# Substitutions in an antibody Fv against a bacterial YcfA family protein

The starting design is an antibody Fv, a pair of heavy-chain and light-chain variable domains, set against a bacterial protein of the YcfA family.

Target sequence: MFLAKYVTLSVTEIPPVQRSGSMKVREVINRLETDGWYLARTKGSHRQFKHPDKTGTVTVSGKPNVDVPIGTLKNIWRQAQLEEE

Starting design: VH: DVQLQESGPSLVKPSQTLSLTCSVTGDLVSSAYWSWIRKFPGNRLEYMGYVRSDGSASYNPSLKSRISITRDTSKNQYYLDLNSVTTEDTATYYCANGAFNYWGQGTLVTVSA VL: DIVLTQSPATLSVTPGNSVSLSCRASQSVDEIVHWYQQKSHESPRLLIKAASELNSGIPSRFSGSGSGTDFTLSINSVETEDFGMYFCQQLKDQPTTFGGGTKLEIK

This is the structural model for those sequences.
Amino acid sequence: MFLAKYVTLSVTEIPPVQRSGSMKVREVINRLETDGWYLARTKGSHRQFKHPDKTGTVTVSGKPNVDVPIGTLKNIWRQAQLEEE
Amino acid sequence: DVQLQESGPSLVKPSQTLSLTCSVTGDLVSSAYWSWIRKFPGNRLEYMGYVRSDGSASYNPSLKSRISITRDTSKNQYYLDLNSVTTEDTATYYCANGAFNYWGQGTLVTVSA
Amino acid sequence: DIVLTQSPATLSVTPGNSVSLSCRASQSVDEIVHWYQQKSHESPRLLIKAASELNSGIPSRFSGSGSGTDFTLSINSVETEDFGMYFCQQLKDQPTTFGGGTKLEIK
Repeated sequence: MFLAKYVTLSVTEIPPVQRSGSMKVREVINRLETDGWYLARTKGSHRQFKHPDKTGTVTVSGKPNVDVPIGTLKNIWRQAQLEEE
Repeated sequence: DVQLQESGPSLVKPSQTLSLTCSVTGDLVSSAYWSWIRKFPGNRLEYMGYVRSDGSASYNPSLKSRISITRDTSKNQYYLDLNSVTTEDTATYYCANGAFNYWGQGTLVTVSA
Repeated sequence: DIVLTQSPATLSVTPGNSVSLSCRASQSVDEIVHWYQQKSHESPRLLIKAASELNSGIPSRFSGSGSGTDFTLSINSVETEDFGMYFCQQLKDQPTTFGGGTKLEIK
């Protein structure tokens, strides 16, 4: 499975403890865009995404190379309606 | 990285069905949204529709009675069927992901008697 | 459907000079406009998201501005690899629609 490959292939040596379940901001954005979320507005460091089918918005903040804390990541997936996947 | 590749016939006769395949690598068809877009002679682009992660589809109203977009998750492919084509359907057909940041290379389909 | 009108249809420029390409929407699309580059025999390449956000991997000589109905793609100091077609796209309303394109060519 190509999706599972991304999750498992990011480890080359002993990774930082929080590597499991954490993603960089740019990786979160790529995941949203693949699901059809498109950037609708940026205010400062806050990016607001909309979807052609899904109601509501998803906000992703921070510089692209910054890790997203696990709690924030779970909230993003819930807003994007991806947490069951 | 996500890669998309269109395949299918380059010539279709009027009144027939145009059928194309998009093969996807680097992501799962079952976990994302996937689109079809076409470019007519003269560089006009037209969004055609998408298939959702649950297998249902949404279509441009201009095509709604003629278009079907489906998928096969076991082959990691999705498909375009356009019924009852005319010469006005001659175009380069592209597959793309839901955010339009990954596109296939495009395939020219000519509709001619 | 929302109509996007791009102008000029063709823009001739000497490498090193700067250009601006226009996209005008038939009704407000907020800031929800993407810009693409398409070179001969290639697929479209996403340059700008949401009117002004540079896509990952795109050179900083590209920039975008605008909101509502009037949008601009600017290329500061055009390079030889920049020649080709440029398209805008609105994503505010379904169906998403594209402009007719601007051809950027060497003068």

Residues are numbered sequentially along each chain. All structures and outcomes here come from computed models of the complex, not from measurement.

The Fv straddles the end of a target helix, the strand that follows, and a nearby loop. On the helix, heavy-chain Ala32 and Tyr33 meet Thr34, while heavy-chain Ala99 and light-chain Lys49 meet Glu33. Light-chain Ile32, Ala50 and Leu91 cover the strand from Tyr38 to Ala40, flanked by salt bridges to the target's Arg41 and Arg47. Heavy-chain Tyr50 and Arg52 and light-chain Gln94 hold the loop at Pro52 and Asp53.

Each step is made on the best design so far, called the parent, and compared with it.

## Step 1: heavy-chain A32G + Y33L

In CDR-H1, Ala32 rests on the target's Thr34. Tyr33 lies against the target's Asp35, Gly36 and His51, hydrogen-bonds to Asp53, and pairs its backbone with that of Thr34.

The modelled interface improves, and this design becomes the parent. Gly32 only grazes the helix, while Leu33 gives up the hydrogen bonds and settles against Gly36, His51 and Pro52. A compact hydrophobic side chain may suit this patch, though the two substitutions cannot be credited separately.

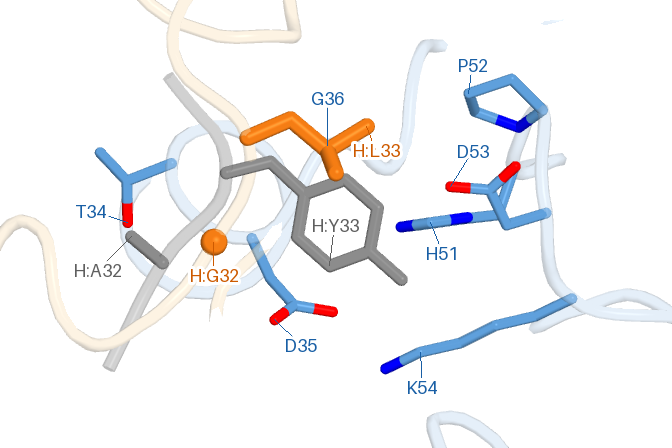
Heavy-chain A32G + Y33L near target Thr34 to Gly36 and His51 to Lys54, with old side chains gray, new ones orange and target residues blue. Each close-up shows one of several predicted models, with close polar atoms joined by dashes; the text goes by what most predictions agree on, which may be fewer bonds.

## Step 2: light-chain L91I + K92Q

In CDR-L3, Leu91 lies against the target's Tyr38 and hydrogen-bonds to it through its own backbone. Lys92 has no lasting target contact.

The modelled interface deteriorates sharply, so the parent stays. Ile91 still touches Tyr38 but loses the hydrogen bond, and Gln92 finds no partner. Heavy-chain Trp34 gains contact with the target's Thr34. Isoleucine branches close to the backbone and may disturb the bond's geometry, although K92Q could also contribute.

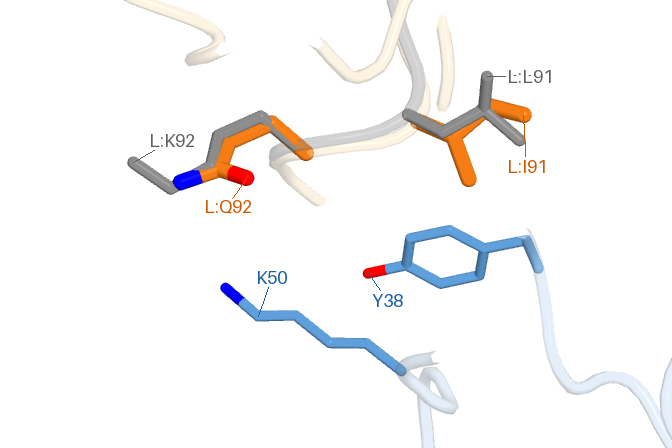
Light-chain L91I + K92Q with target Tyr38 and Lys50.

## Step 3: light-chain L91W

The same leucine on the target's Tyr38 is now replaced alone, by a large aromatic residue.

The modelled interface is essentially unchanged, and Leu91 is kept. Trp91 preserves both the packing and the backbone hydrogen bond, and heavy-chain Trp34 again reaches Thr34. The position seems to accommodate extra bulk without profiting from it.

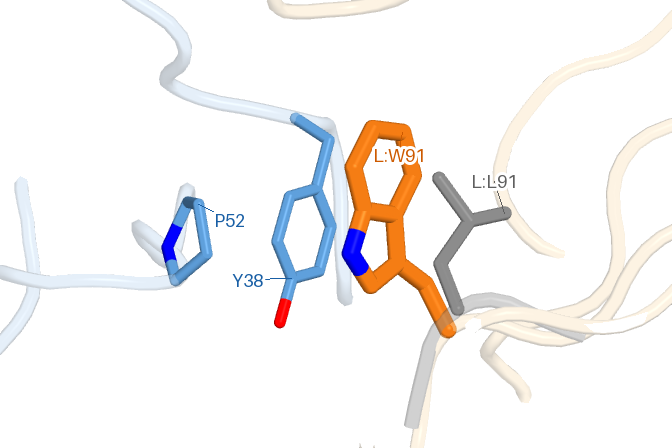
Light-chain L91W with target Tyr38 and Pro52.

## Step 4: light-chain A50D

Ala50, in CDR-L2, sits against Leu39 and Ala40 of the target strand.

A severe deterioration follows: the model no longer places the Fv reliably, and the variant is dropped. Aspartate probably has to bury a charge against a nonpolar surface, in a space that suits a methyl group.

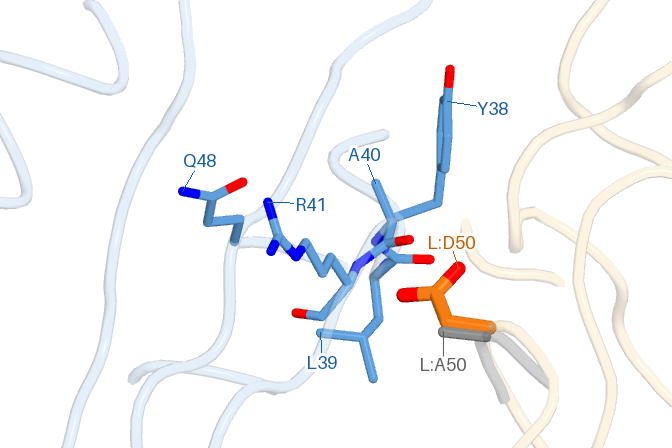
Light-chain A50D, laid onto the parent's pose, with target Tyr38 to Arg41 and Gln48.

## Step 5: heavy-chain D27S + N101W

Asp27, in CDR-H1, only brushes the target's Thr34. Asn101, in CDR-H3, touches and hydrogen-bonds to the target's Glu33.

The modelled interface holds about level, and the parent is retained. Ser27 remains peripheral, and Trp101 reproduces the asparagine's contacts. Both asparagine and tryptophan can donate a hydrogen bond, which may explain the tolerance.

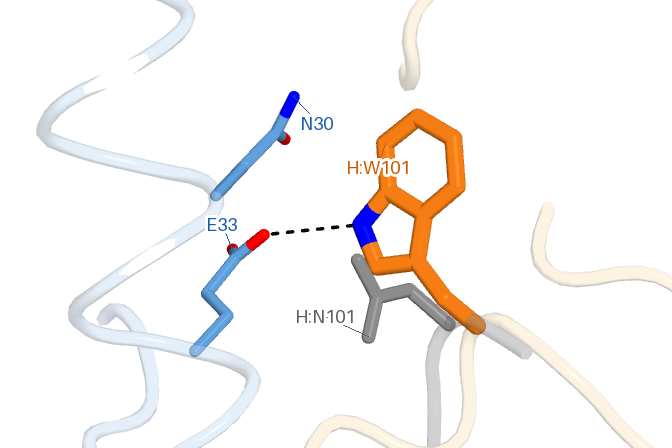
Heavy-chain N101W with target Asn30 and Glu33.

## Step 6: light-chain E53L + L91Y

Glu53, in CDR-L2, lies on the target's Leu39 and forms a salt bridge with Arg47. Leu91 supplies packing and a backbone hydrogen bond at Tyr38.

Here the modelled interface deteriorates, and neither substitution is kept. Leu53 and Tyr91 retain the packing but lose both polar interactions. Heavy-chain Asn101 also leaves Glu33, and light-chain Lys49 leaves Leu39. The loss may be spread over several sites, but as in step 2 it coincides with a missing hydrogen bond to Tyr38.

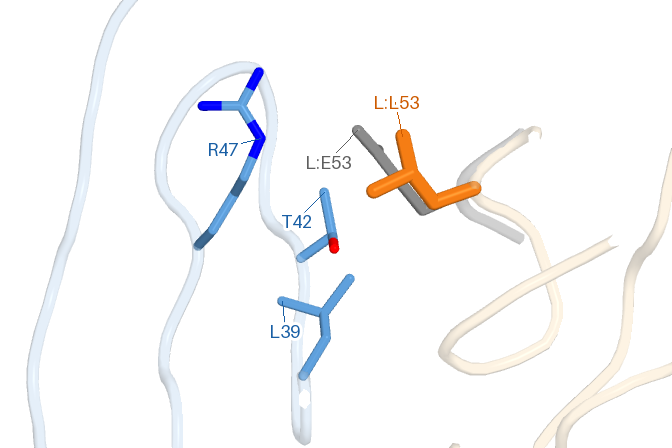
Light-chain E53L with target Leu39, Thr42 and Arg47.

## Step 7: heavy-chain A99E

Ala99, in CDR-H3, rests against Glu33 on the target helix.

The modelled interface deteriorates greatly, leaving no dependable arrangement of the complex, and the parent stands. Glutamate would put a longer, negatively charged side chain beside the target's own carboxylate, so both repulsion and crowding are plausible.

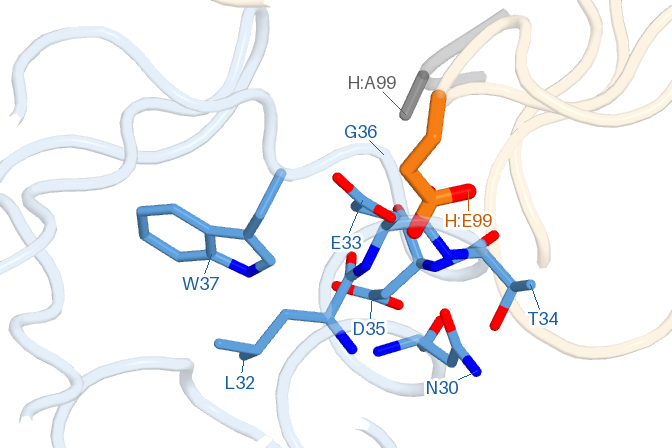
Heavy-chain A99E, laid onto the parent's pose, with target Asn30 and Leu32 to Trp37.

## Step 8: heavy-chain G32A + light-chain K49Y

Heavy-chain Gly32, which skims the target's Thr34 and Asp35, returns to alanine. Light-chain Lys49, a framework residue, forms a salt bridge with the target's Glu33 and touches Leu39.

The result is a large deterioration, with the Fv's position left uncertain, and the pair is discarded. Tyrosine cannot replace the lysine's charge. Since the starting design accommodates Ala32, the lost salt bridge is the likelier cause, though it is not tested alone.

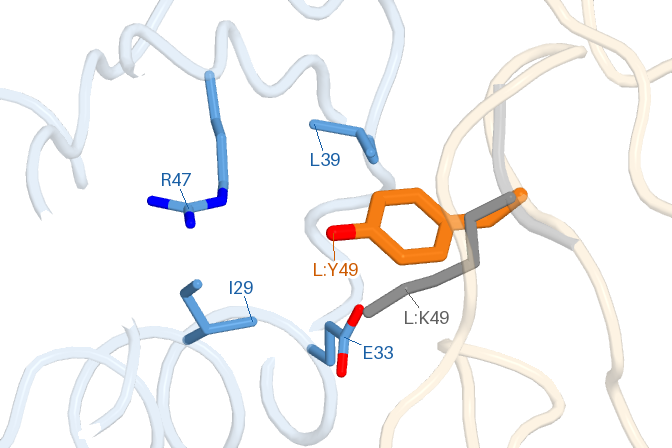
Light-chain K49Y, laid onto the parent's pose, with target Ile29, Glu33, Leu39 and Arg47.

## Step 9: heavy-chain A99D

The alanine against the target's Glu33 now becomes aspartate, one carbon shorter than glutamate.

Again the modelled interface deteriorates severely and no reliable placement emerges, so Ala99 stays. Shortening the acid brings no rescue. This points toward charge as the problem, although both acids are also larger than alanine.

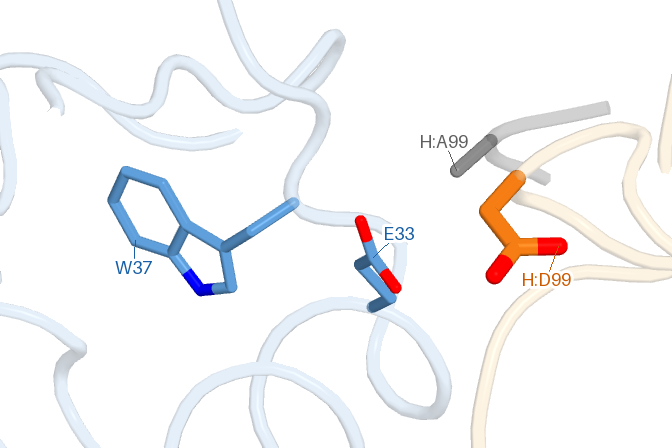
Heavy-chain A99D with target Glu33 and Trp37.

## Step 10: heavy-chain S31K + light-chain E53N

Heavy-chain Ser31 makes only glancing contact with the target's Arg31, Thr34 and Asp35. Light-chain Glu53 touches Leu39 and pairs with Arg47.

This pair improves the modelled interface and gives a new parent. Asn53 gives up the salt bridge but stays on Leu39, and it now touches and hydrogen-bonds to Thr42. Lys31 comes near the like-charged Arg31, which would not be expected to help. The asparagine's fit to the strand is thus the more plausible source of the gain, but it is not isolated.

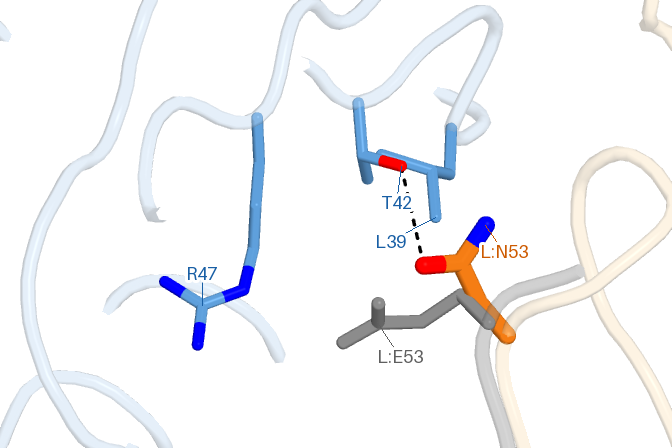
Light-chain E53N with target Leu39, Thr42 and Arg47.

## Step 11: light-chain N53D + Q94W

Asn53 contacts the target's Leu39 and hydrogen-bonds to Thr42. Gln94, in CDR-L3, hydrogen-bonds to the backbone of the target's Pro52.

The modelled interface deteriorates markedly, and the parent is unchanged. Asp53 keeps the bond to Thr42 and restores the salt bridge with Arg47, whereas Trp94 makes no sustained contact. Losing the glutamine's hold on the loop is the more apparent cause, though the aspartate may share responsibility.

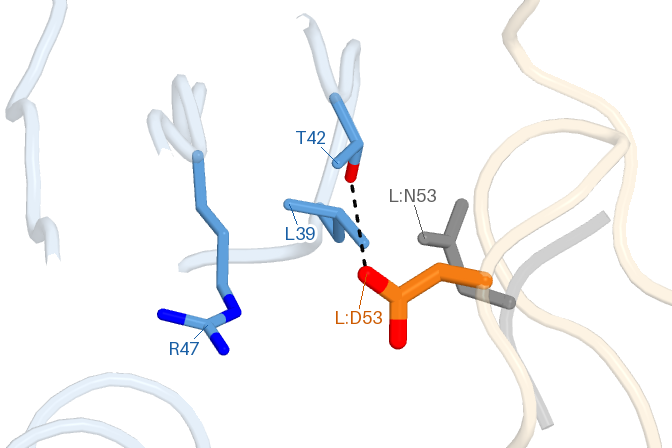
Light-chain N53D with target Leu39, Thr42 and Arg47.

## Step 12: heavy-chain N97H

Asn97, in CDR-H3, scarcely reaches the target's Glu33 and Thr34.

With histidine the modelled interface improves, and the substitution is carried forward. His97 lies against Thr34, and heavy-chain Ala99 gains contact with Tyr38. Heavy-chain Lys31 is no longer close to Arg31, while heavy-chain Leu33 loses His51. The ring probably fills space at the helix end that asparagine leaves open.

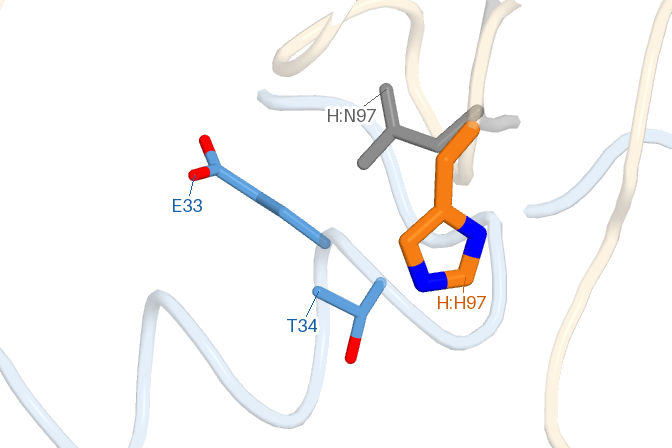
Heavy-chain N97H with target Glu33 and Thr34.

## Step 13: heavy-chain Y102L + light-chain E31R

Heavy-chain Tyr102 hydrogen-bonds to the target's Asn30 and leans on Thr34. Light-chain Glu31 makes only faint contact with Ala40, Arg41 and Thr42 in this parent.

The modelled interface deteriorates steeply, and both substitutions are rejected. The Fv adopts a different pose, in which Leu102 has no stable contact and Arg31 pairs with the target's Glu84. Removing the tyrosine's hold on the helix and placing a positive charge near the target's Arg41 could each disfavor the earlier pose.

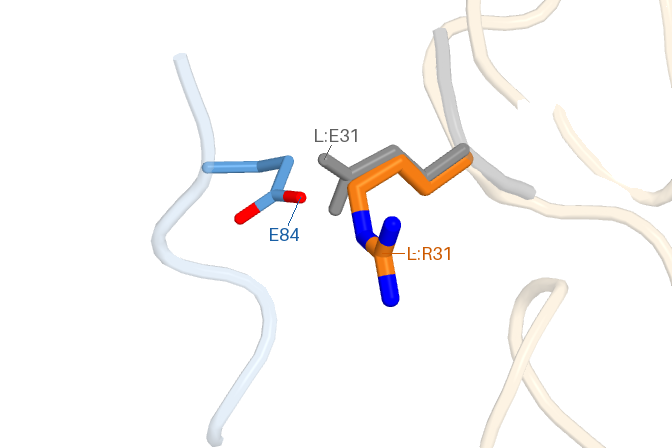
Light-chain E31R with target Glu84, the old binder laid onto the new pose.

## Step 14: heavy-chain G32R

Gly32 has no side chain and just skims the target's Thr34 and Asp35.

Arginine makes the modelled interface deteriorate greatly, so glycine remains. Arg32 hydrogen-bonds to Thr34 and forms a salt bridge with Glu85, but presses against the target's like-charged Arg31. Heavy-chain Leu33 loses Pro52, and heavy-chain Tyr102 loses Thr34. The new interactions apparently fail to repay the repulsion and the disturbed packing.

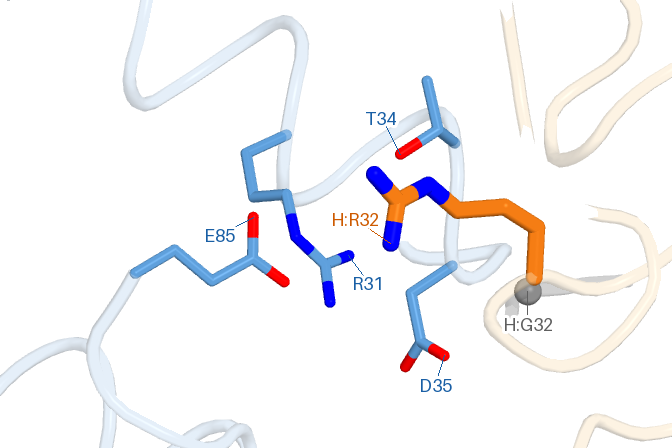
Heavy-chain G32R with target Arg31, Thr34, Asp35 and Glu85.

## Step 15: heavy-chain L33Y + light-chain A50I

Heavy-chain Leu33, against the target's Gly36 and Pro52, reverts to tyrosine. Light-chain Ala50, against Leu39 and Ala40, becomes isoleucine.

The deterioration is large, with no trustworthy model of the complex, and the parent stays. Tyr33 fits in the starting design, so crowding of the strand by Ile50 is the stronger suspect, although the reversion may add to the loss.

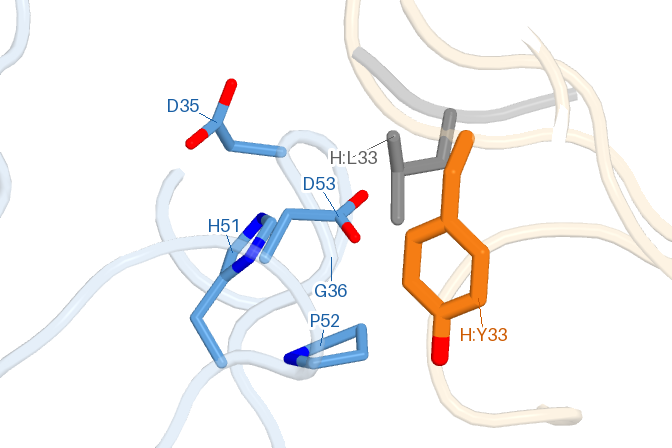
Heavy-chain L33Y with target Asp35, Gly36 and His51 to Asp53.

## Step 16: light-chain A50L

The alanine on the target's Leu39 and Ala40 is replaced alone, by a larger hydrophobic residue.

The modelled interface deteriorates sharply, and Ala50 is retained. Leu50 spreads along the strand from Leu39 to Thr42, and heavy-chain Leu33 regains His51. However, light-chain Lys49 loses Leu39 and light-chain Asn53 loses its bond to Thr42. The extra bulk seems to displace its neighbors. Together with the aspartate and isoleucine variants, this suggests that position 50 needs to be small.

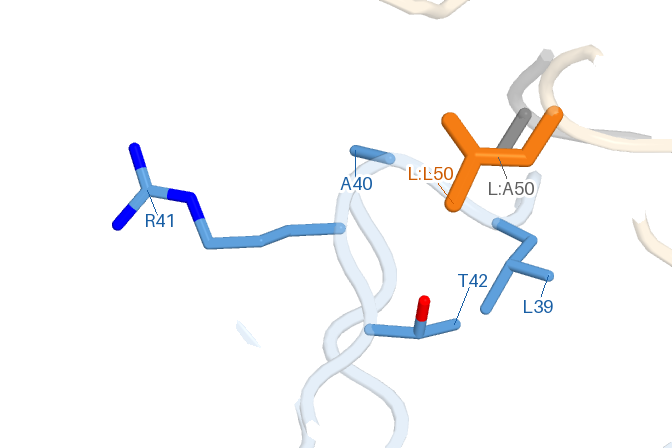
Light-chain A50L with target Leu39 to Thr42.

## The resulting design

The best design is the one from step 12, carrying heavy-chain S31K + A32G + Y33L + N97H and light-chain E53N. Its modelled interface is greatly improved over the start and is predicted with confidence.

Final design: VH: DVQLQESGPSLVKPSQTLSLTCSVTGDLVSKGLWSWIRKFPGNRLEYMGYVRSDGSASYNPSLKSRISITRDTSKNQYYLDLNSVTTEDTATYYCAHGAFNYWGQGTLVTVSA VL: DIVLTQSPATLSVTPGNSVSLSCRASQSVDEIVHWYQQKSHESPRLLIKAASNLNSGIPSRFSGSGSGTDFTLSINSVETEDFGMYFCQQLKDQPTTFGGGTKLEIK

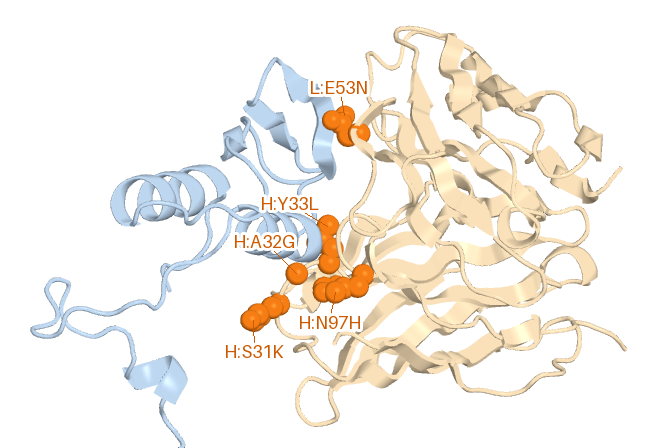
The whole final complex, with the target pale blue, the binder pale orange and side chains that differ from the start as orange spheres.

## What this target wants from a binder

On the target helix, the predictions favor a positive charge at light-chain 49 to pair with Glu33, and a small, uncharged residue at heavy-chain 99, whose backbone bonds to that same glutamate. Thr34 is best covered by rings, with histidine at heavy-chain 97 and tyrosine at 102, the latter also bonding to Asn30.

Along the strand, they favor close nonpolar contact from light-chain Ile32 and Ala50, and a residue at light-chain 91 that preserves the backbone hydrogen bond to Tyr38, as leucine and tryptophan do. Asparagine at light-chain 53 reaches Thr42, though its benefit is seen only alongside heavy-chain S31K.

Around the loops, the favored arrangement is heavy-chain Gly32 with Leu33, the leucine covering Gly36 and Pro52, and light-chain Gln94 bonding to the Pro52 backbone. Heavy-chain Tyr50 and Arg52 hold Asp53 in both the starting and final designs, but are never varied.

The predictions disfavor acids at heavy-chain 99, charge or bulk at light-chain 50, and arginine at heavy-chain 32. A new salt bridge or a broader contact is not expected to help when it unsettles the interactions around it.